The binder covers a patch of the glycine cleavage system H protein from Hyphomicrobiales that is formed by strands, a neighbouring loop and a short helical stretch. Exposed hydrophobic side chains lie there among negatively charged glutamates.

The target's sequence is MLRFTEEHEWLKLDGEIATVGITSHAAEQLGDLVFVELPKVGAVLTKGEAAAVVESVKAASDVYAPLDGEVTEINEAVVAAPETVNADPQGAGWLYRMRLKDPSAMEALMDEAAYAAFPK

The starting design, a helical minibinder of 75 residues, is QSRAEREERARRRAESIEGQLDKAARERDREGLRRVIEAAEVIARRMEEGGDSEKWLEKVRALLARARRVLAALQ

Backbone model:
Amino acid sequence: MLRFTEEHEWLKLDGEIATVGITSHAAEQLGDLVFVELPKVGAVLTKGEAAAVVESVKAASDVYAPLDGEVTEINEAVVAAPETVNADPQGAGWLYRMRLKDPSAMEALMDEAAYAAFPK
Amino acid sequence: QSRAEREERARRRAESIEGQLDKAARERDREGLRRVIEAAEVIARRMEEGGDSEKWLEKVRALLARARRVLAALQ
């Protein structure tokens, strides 16, 4: 199940674990990334709190926790090579994974058609 | 943002630049080294403007100088 936020994050749910990243739209608006800071494995996140930071030549932006949950895995490859996020934002450019407190909360988020129609 | 939070972020920025440099150097990736040079220049400028710890700013500047030397050795 793939869902999107108004803050230009994507979530892909597999069981109780959501993989989180930024959309291609967000990556294009930021430009090439120079720095990525990820949450710590084990961190308990509340929806809307800053979970990660992405920084480009143009700007630094927070990536907000899209839902409540606990971080289970981070993508060390994007820390070592931040440009990976720009090259493949919904694939190799994923940021972190979290066990959702309530997986059904995914249903309230935008699907792909809704996100495509969402004013940007 | 507390002083401790700013110090920790400055450290993480410096360590990120170092990791990116180590990877690009290990792979002899000239384009990767150019990206590291740009990243280090941007990050150093932001650290200076933000009044970040001199220790971490000096570390980033040293990494920048190293990245330039490694790139020059590959060209």

All structures and changes in binding described here come from computation, and none has been measured.

The binder's first helix runs past the target's E37, F35 and E55 toward A80 and P82. Its second helix meets the target's E83, V34 and the stretch from E55 to V57. Each variant is compared with the template, meaning the best design so far, which at first is the starting design. Replacements are always in the binder.

The first variant carries R13L. In the template, this first-helix arginine rests against the target's F35 and forms a salt bridge, a pairing of opposite charges, with the target's E55. The variant is predicted to bind far worse, and no reliable bound arrangement emerges. Leucine could plausibly lie against an aromatic ring, but it offers nothing to a glutamate, so the lost charge is a likely cause.

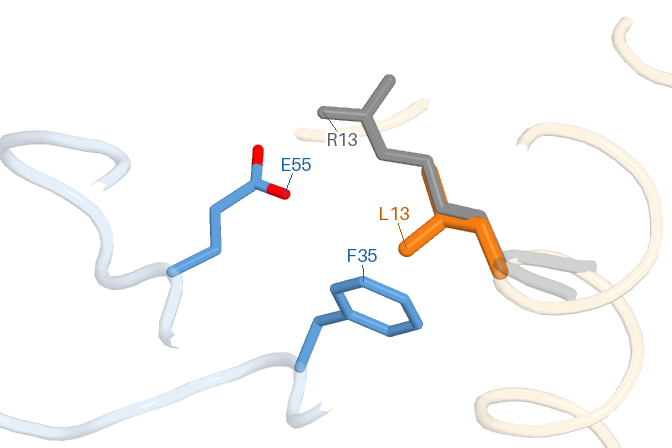
R13L is laid onto the template's pose near the target's F35 and E55, with the old side chain in gray, the new one in orange and target residues in blue. Dashes in these pictures mark polar contacts in a single prediction; the text counts only contacts that most of the models share.

Next, Q20E and R35I are made together. The binder's Q20, on the first helix, hydrogen bonds to the backbone of the target's V34 and touches P82, while its R35, on the second, lies against the target's E83 in a salt bridge. Computed binding drops sharply, leaving the binder's position uncertain. The pair adds a negative charge and removes a positive one opposite an acidic surface, though either replacement could account for the loss.

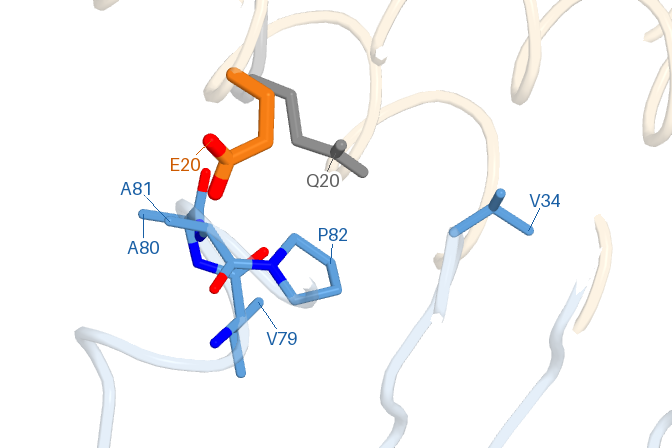
Q20E is overlaid on the template's pose beside the target's V34 and V79 to P82.

R46Q changes a second-helix arginine that leans on the target's E55, pairs with its charge and hydrogen bonds to the backbone of S56 and V57. The prediction is for much worse binding, without a dependable model of the complex. Glutamine can donate hydrogen bonds, but being shorter and neutral, it probably cannot serve both the glutamate and the backbone as arginine does.

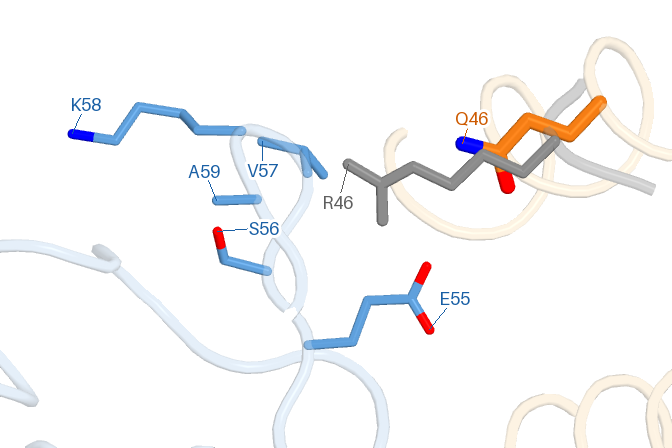
R46Q is shown with the target's E55 to A59.

With R13M, the arginine that meets the target's F35 and E55 becomes methionine. Computed binding goes far down, and the binder finds no convincing placement. Methionine is long and flexible like arginine's stem, which suggests that reach and hydrophobic contact are insufficient without the charged tip.

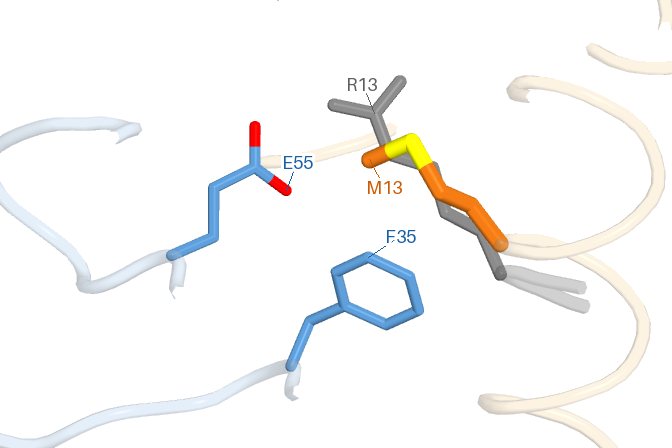
R13M is shown with the target's F35 and E55.

The replacement I43Q alters a second-helix isoleucine that only grazes the target's V34, F35 and E55. This variant is predicted to bind worse, even though the glutamine makes a new hydrogen bond to E55. A polar group may be a poor trade beside V34 and F35, since it must shed water to sit there. An added hydrogen bond is not automatically a gain.

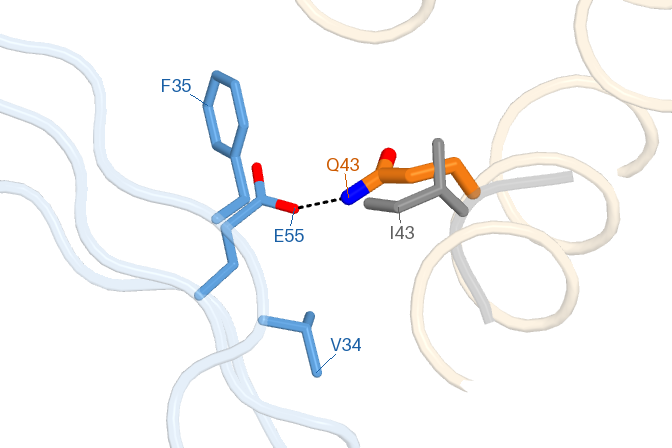
I43Q is shown among the target's V34, F35 and E55.

G19I puts a side chain on a first-helix glycine that has no lasting contact with the target. Computed binding goes up, and this variant becomes the template. The isoleucine settles against the target's A80, which the binder's Q20 now touches too. The gain probably comes from covering a small hydrophobic surface, and removing a flexible glycine may also steady the helix.

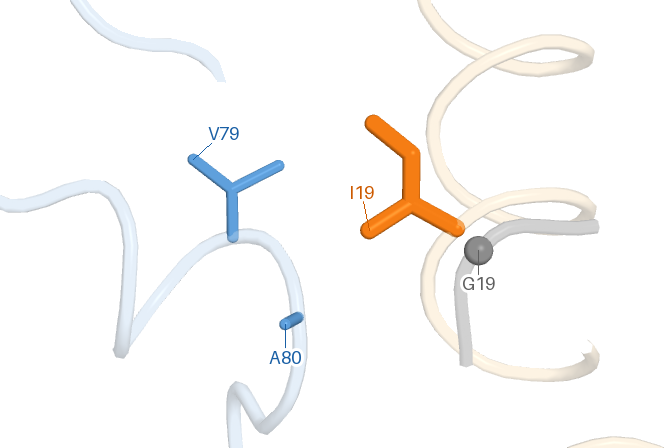
G19I is shown next to the target's V79 and A80.

On this template, Q20M replaces the glutamine that hydrogen bonds to the backbone of the target's V34 and touches A80 and P82. Predicted binding goes down. Methionine keeps both packing contacts but cannot make the hydrogen bond, so that bond appears to be what makes glutamine useful here.

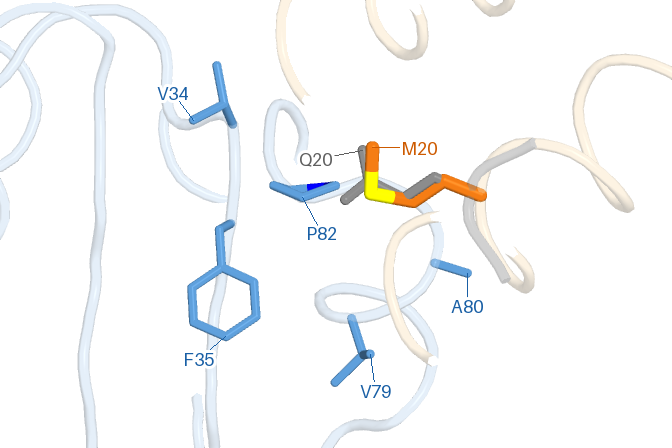
Q20M is shown with the target's V34, F35, V79, A80 and P82.

In V42L, a second-helix valine that sits against the target's V57 becomes leucine. Computed binding is essentially unchanged, and the template stays. Leucine reaches the target's V34 as well as V57, so there seems to be room for a larger hydrophobic group but little reward for it.

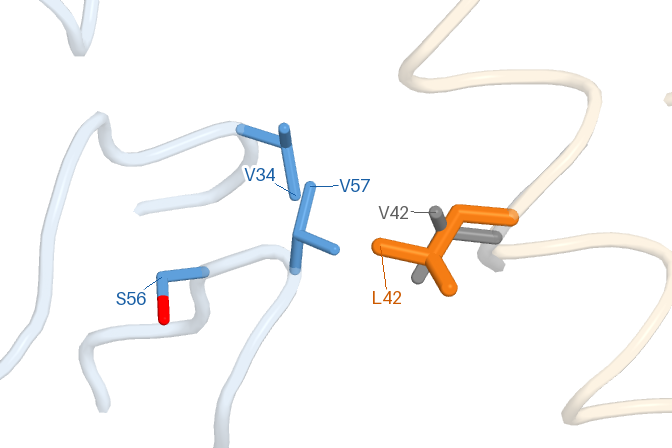
V42L is shown with the target's V34, S56 and V57.

R13N places asparagine where arginine bridges to the target's E55 and lies on F35. The variant is predicted to bind much worse, and its docking cannot be trusted. Asparagine is polar but short and uncharged. Taken with leucine and methionine, it points to a need for a positive charge on a long side chain.

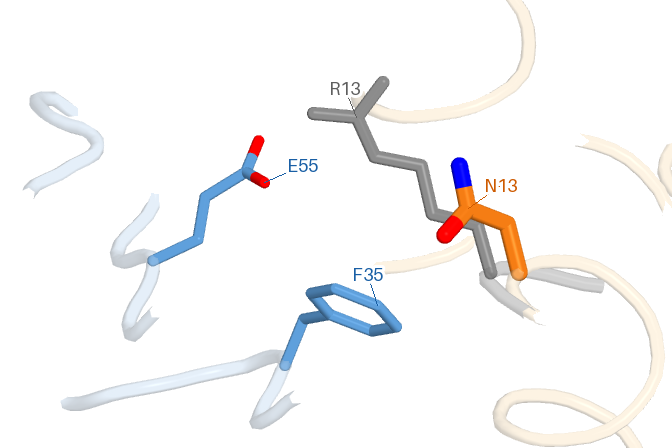
R13N is shown with the target's F35 and E55.

E8R reverses the charge of a first-helix glutamate that makes no consistent contact with the target. The result is predicted to bind better and is adopted as the template, which now holds R8 and I19. The new arginine forms a salt bridge with the target's E37, already a partner of the binder's R9 and R12. Exchanging a negative charge for an attracting one near this glutamate is the likely benefit.

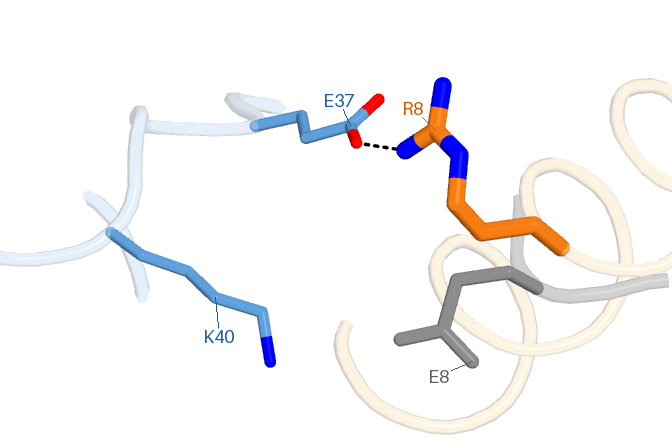
E8R is shown with the target's E37 and K40.

Another variant combines Q20W and V42D. The binder's Q20 holds the backbone of the target's V34 and contacts A80 and P82, while its V42 touches the target's V57. Computed binding falls steeply, and no credible complex results. Tryptophan may be too bulky for the glutamine's place, and aspartate brings a charge to a hydrophobic contact, but their effects cannot be separated.

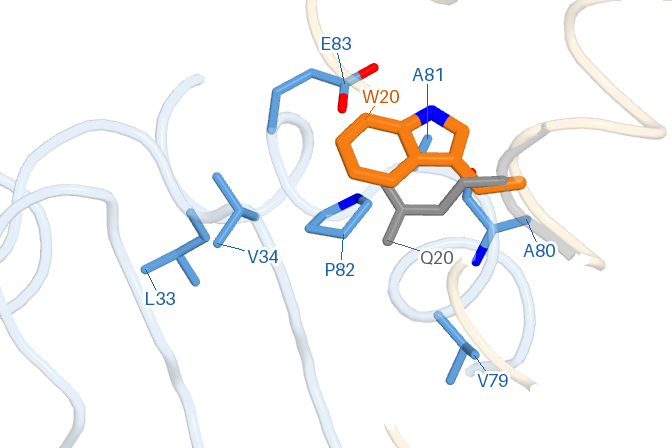
Q20W is laid onto the template's pose near the target's L33, V34 and V79 to E83.

R12W and R46Y exchange two arginines for aromatic residues. The binder's R12, on the first helix, lies along the target's E37 in a salt bridge, and its R46 engages E55 and the backbone of S56 and V57. Together the replacements are predicted to make binding far worse. Tryptophan packs against the target's F35 and E37, while tyrosine touches E55 and keeps only the backbone bond to S56. Both salt bridges are gone, and the rings apparently do not compensate, although the share of each replacement is unknown.

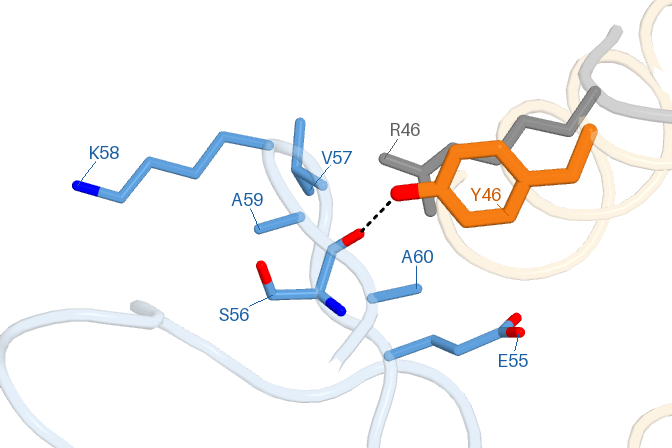
R46Y is shown with the target's E55 to A60.

The pair E38R and R46M lies on the second helix, where the binder's E38 touches the target's V57 and its R46 binds E55 and the adjoining backbone. Here computed binding goes down. The new arginine finds no stable partner, and methionine only brushes E55. The lost bonds at position 46 could explain this, in line with R46Q, but the contact from position 38 has also disappeared.

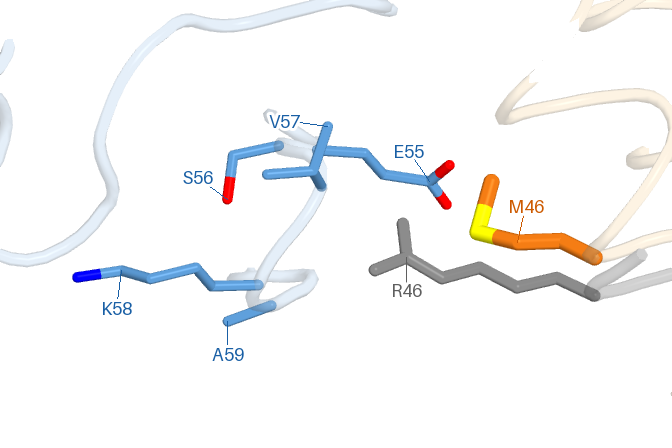
R46M is shown with the target's E55 to A59.

R12S and R13K change neighbours on the first helix, the former bridging to the target's E37 and the latter to E55 while resting on F35. This variant is predicted to bind better, so both replacements pass into the template. Serine touches F35 and hydrogen bonds to E37, and lysine preserves both the F35 contact and the E55 salt bridge. Lysine thus fits the proposed need for a long, positive side chain. With the binder's R8 and R9 already serving E37, another arginine may be dispensable, but neither replacement can be credited alone.

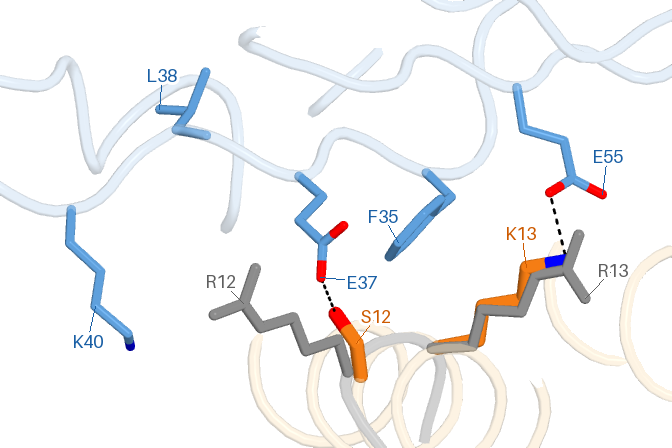
R12S and R13K are shown with the target's F35, E37, L38, K40 and E55.

R8E and I19G restore two starting residues, replacing the arginine paired with the target's E37 and the isoleucine lying on A80. Computed binding goes down by a large margin. Neither restored residue keeps a steady hold on the target. This agrees with the earlier separate gains, and suggests that at least one of those contacts still matters alongside the binder's S12 and K13.

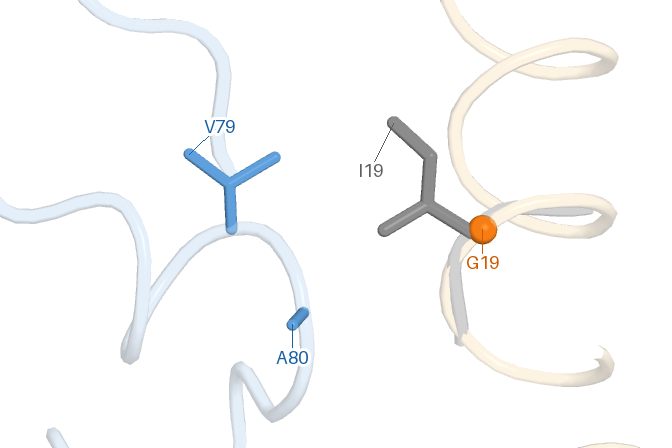
I19G is shown next to the target's V79 and A80.

K23H replaces a first-helix lysine that leans against the target's A80. The variant is predicted to bind about as well as the template and is not carried forward. Histidine keeps the A80 contact, and the binder's I19 additionally reaches the target's V79. The lysine had no salt bridge to lose, which may be why a mostly neutral ring can stand in.

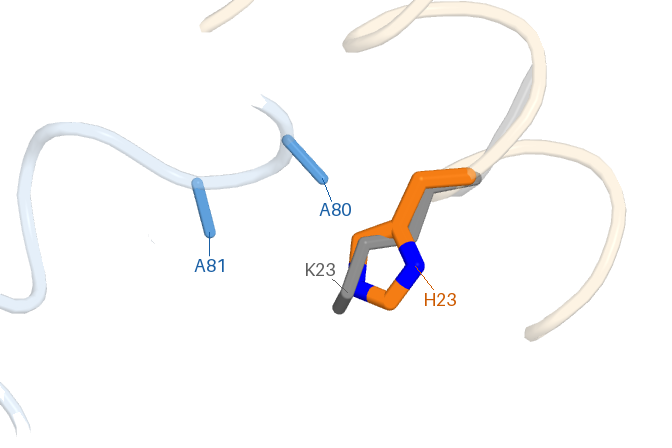
K23H is shown with the target's A80 and A81.

In K13S with I43S, serines take the places of the lysine that meets the target's F35 and E55 and of the isoleucine that now packs against V34. Predicted binding is far worse, with no well-defined bound position. Losing the long positive side chain and losing the hydrophobic one both echo earlier setbacks at these positions, so either or both may be responsible.

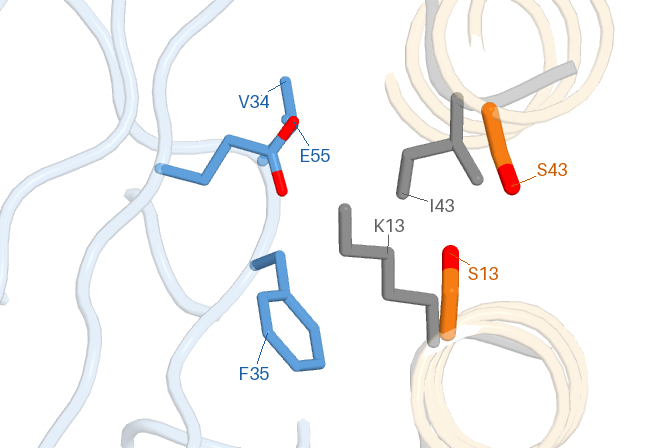
K13S and I43S are shown with the target's V34, F35 and E55.

A39E changes a second-helix alanine that sits against the target's V34. Computed binding declines greatly. The glutamate still touches V34, but it brings its negative charge close to the target's E83, and the binder's K23 loses contact with A80. Repulsion is a likely cause, perhaps compounded by a larger side chain shifting the binder.

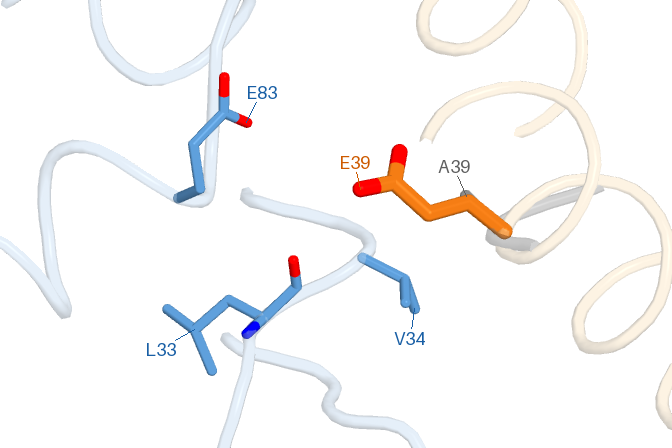
A39E is shown with the target's L33, V34 and E83.

R35N and R46Y replace second-helix arginines that form salt bridges with the target's E83 and E55 respectively, the latter also bonding to the backbone of S56 and V57. The combination is predicted to bind much worse. Asparagine hydrogen bonds to E83, and tyrosine touches E55 and retains both backbone bonds. The same partners are engaged but the charge pairing is lost, which suggests that neutral hydrogen bonds are inadequate at one or both sites.

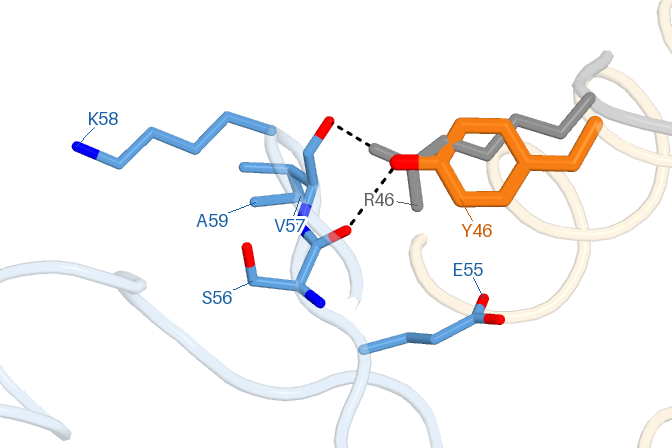
R46Y is shown beside the target's E55 to A59.

The best design overall carries E8R, R12S, R13K and G19I. It is predicted to bind far better than the starting design, and its interface is modelled with confidence.

Its sequence is QSRAERERRARSKAESIEIQLDKAARERDREGLRRVIEAAEVIARRMEEGGDSEKWLEKVRALLARARRVLAALQ

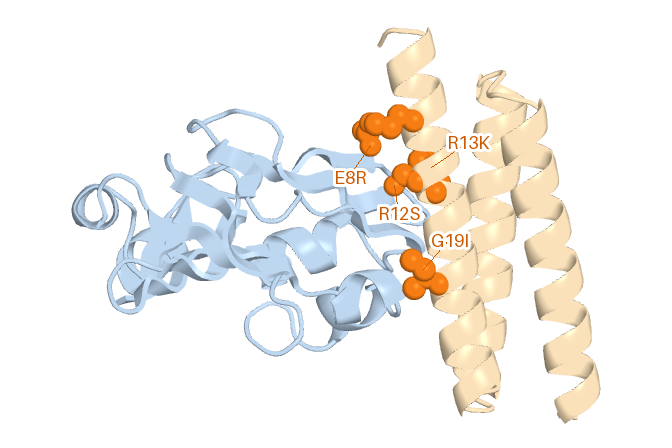
The whole final complex is shown with the target in pale blue, the binder in pale orange and the side chains that differ from the start as orange spheres.

Against this target, the predictions favor positive side chains placed to meet its glutamates. The clearest cases are binder positions 13 and 46, both facing the target's E55: arginine or lysine at 13, where the stem also covers F35, and arginine at 46, where the tip also bonds to the backbone of S56 and V57. Arginines at 8 and 9 serve the target's E37, with serine accepted at 12 in the company of K13. Arginine at 35 pairs with the target's E83, although it is never replaced alone.

Around these charges, the predictions favor isoleucine at binder position 19 against the target's A80, glutamine at 20 for the backbone of V34, and alanine at 39 and isoleucine at 43 against the V34 side chain. Position 42 takes valine or leucine against the target's V57, and position 23 takes lysine or histidine against A80. The changes they disfavor are neutral residues at 13 or 46, loss of the backbone hydrogen bond at 20, a polar side chain at 43, and a negative charge near the target's E37 or E83.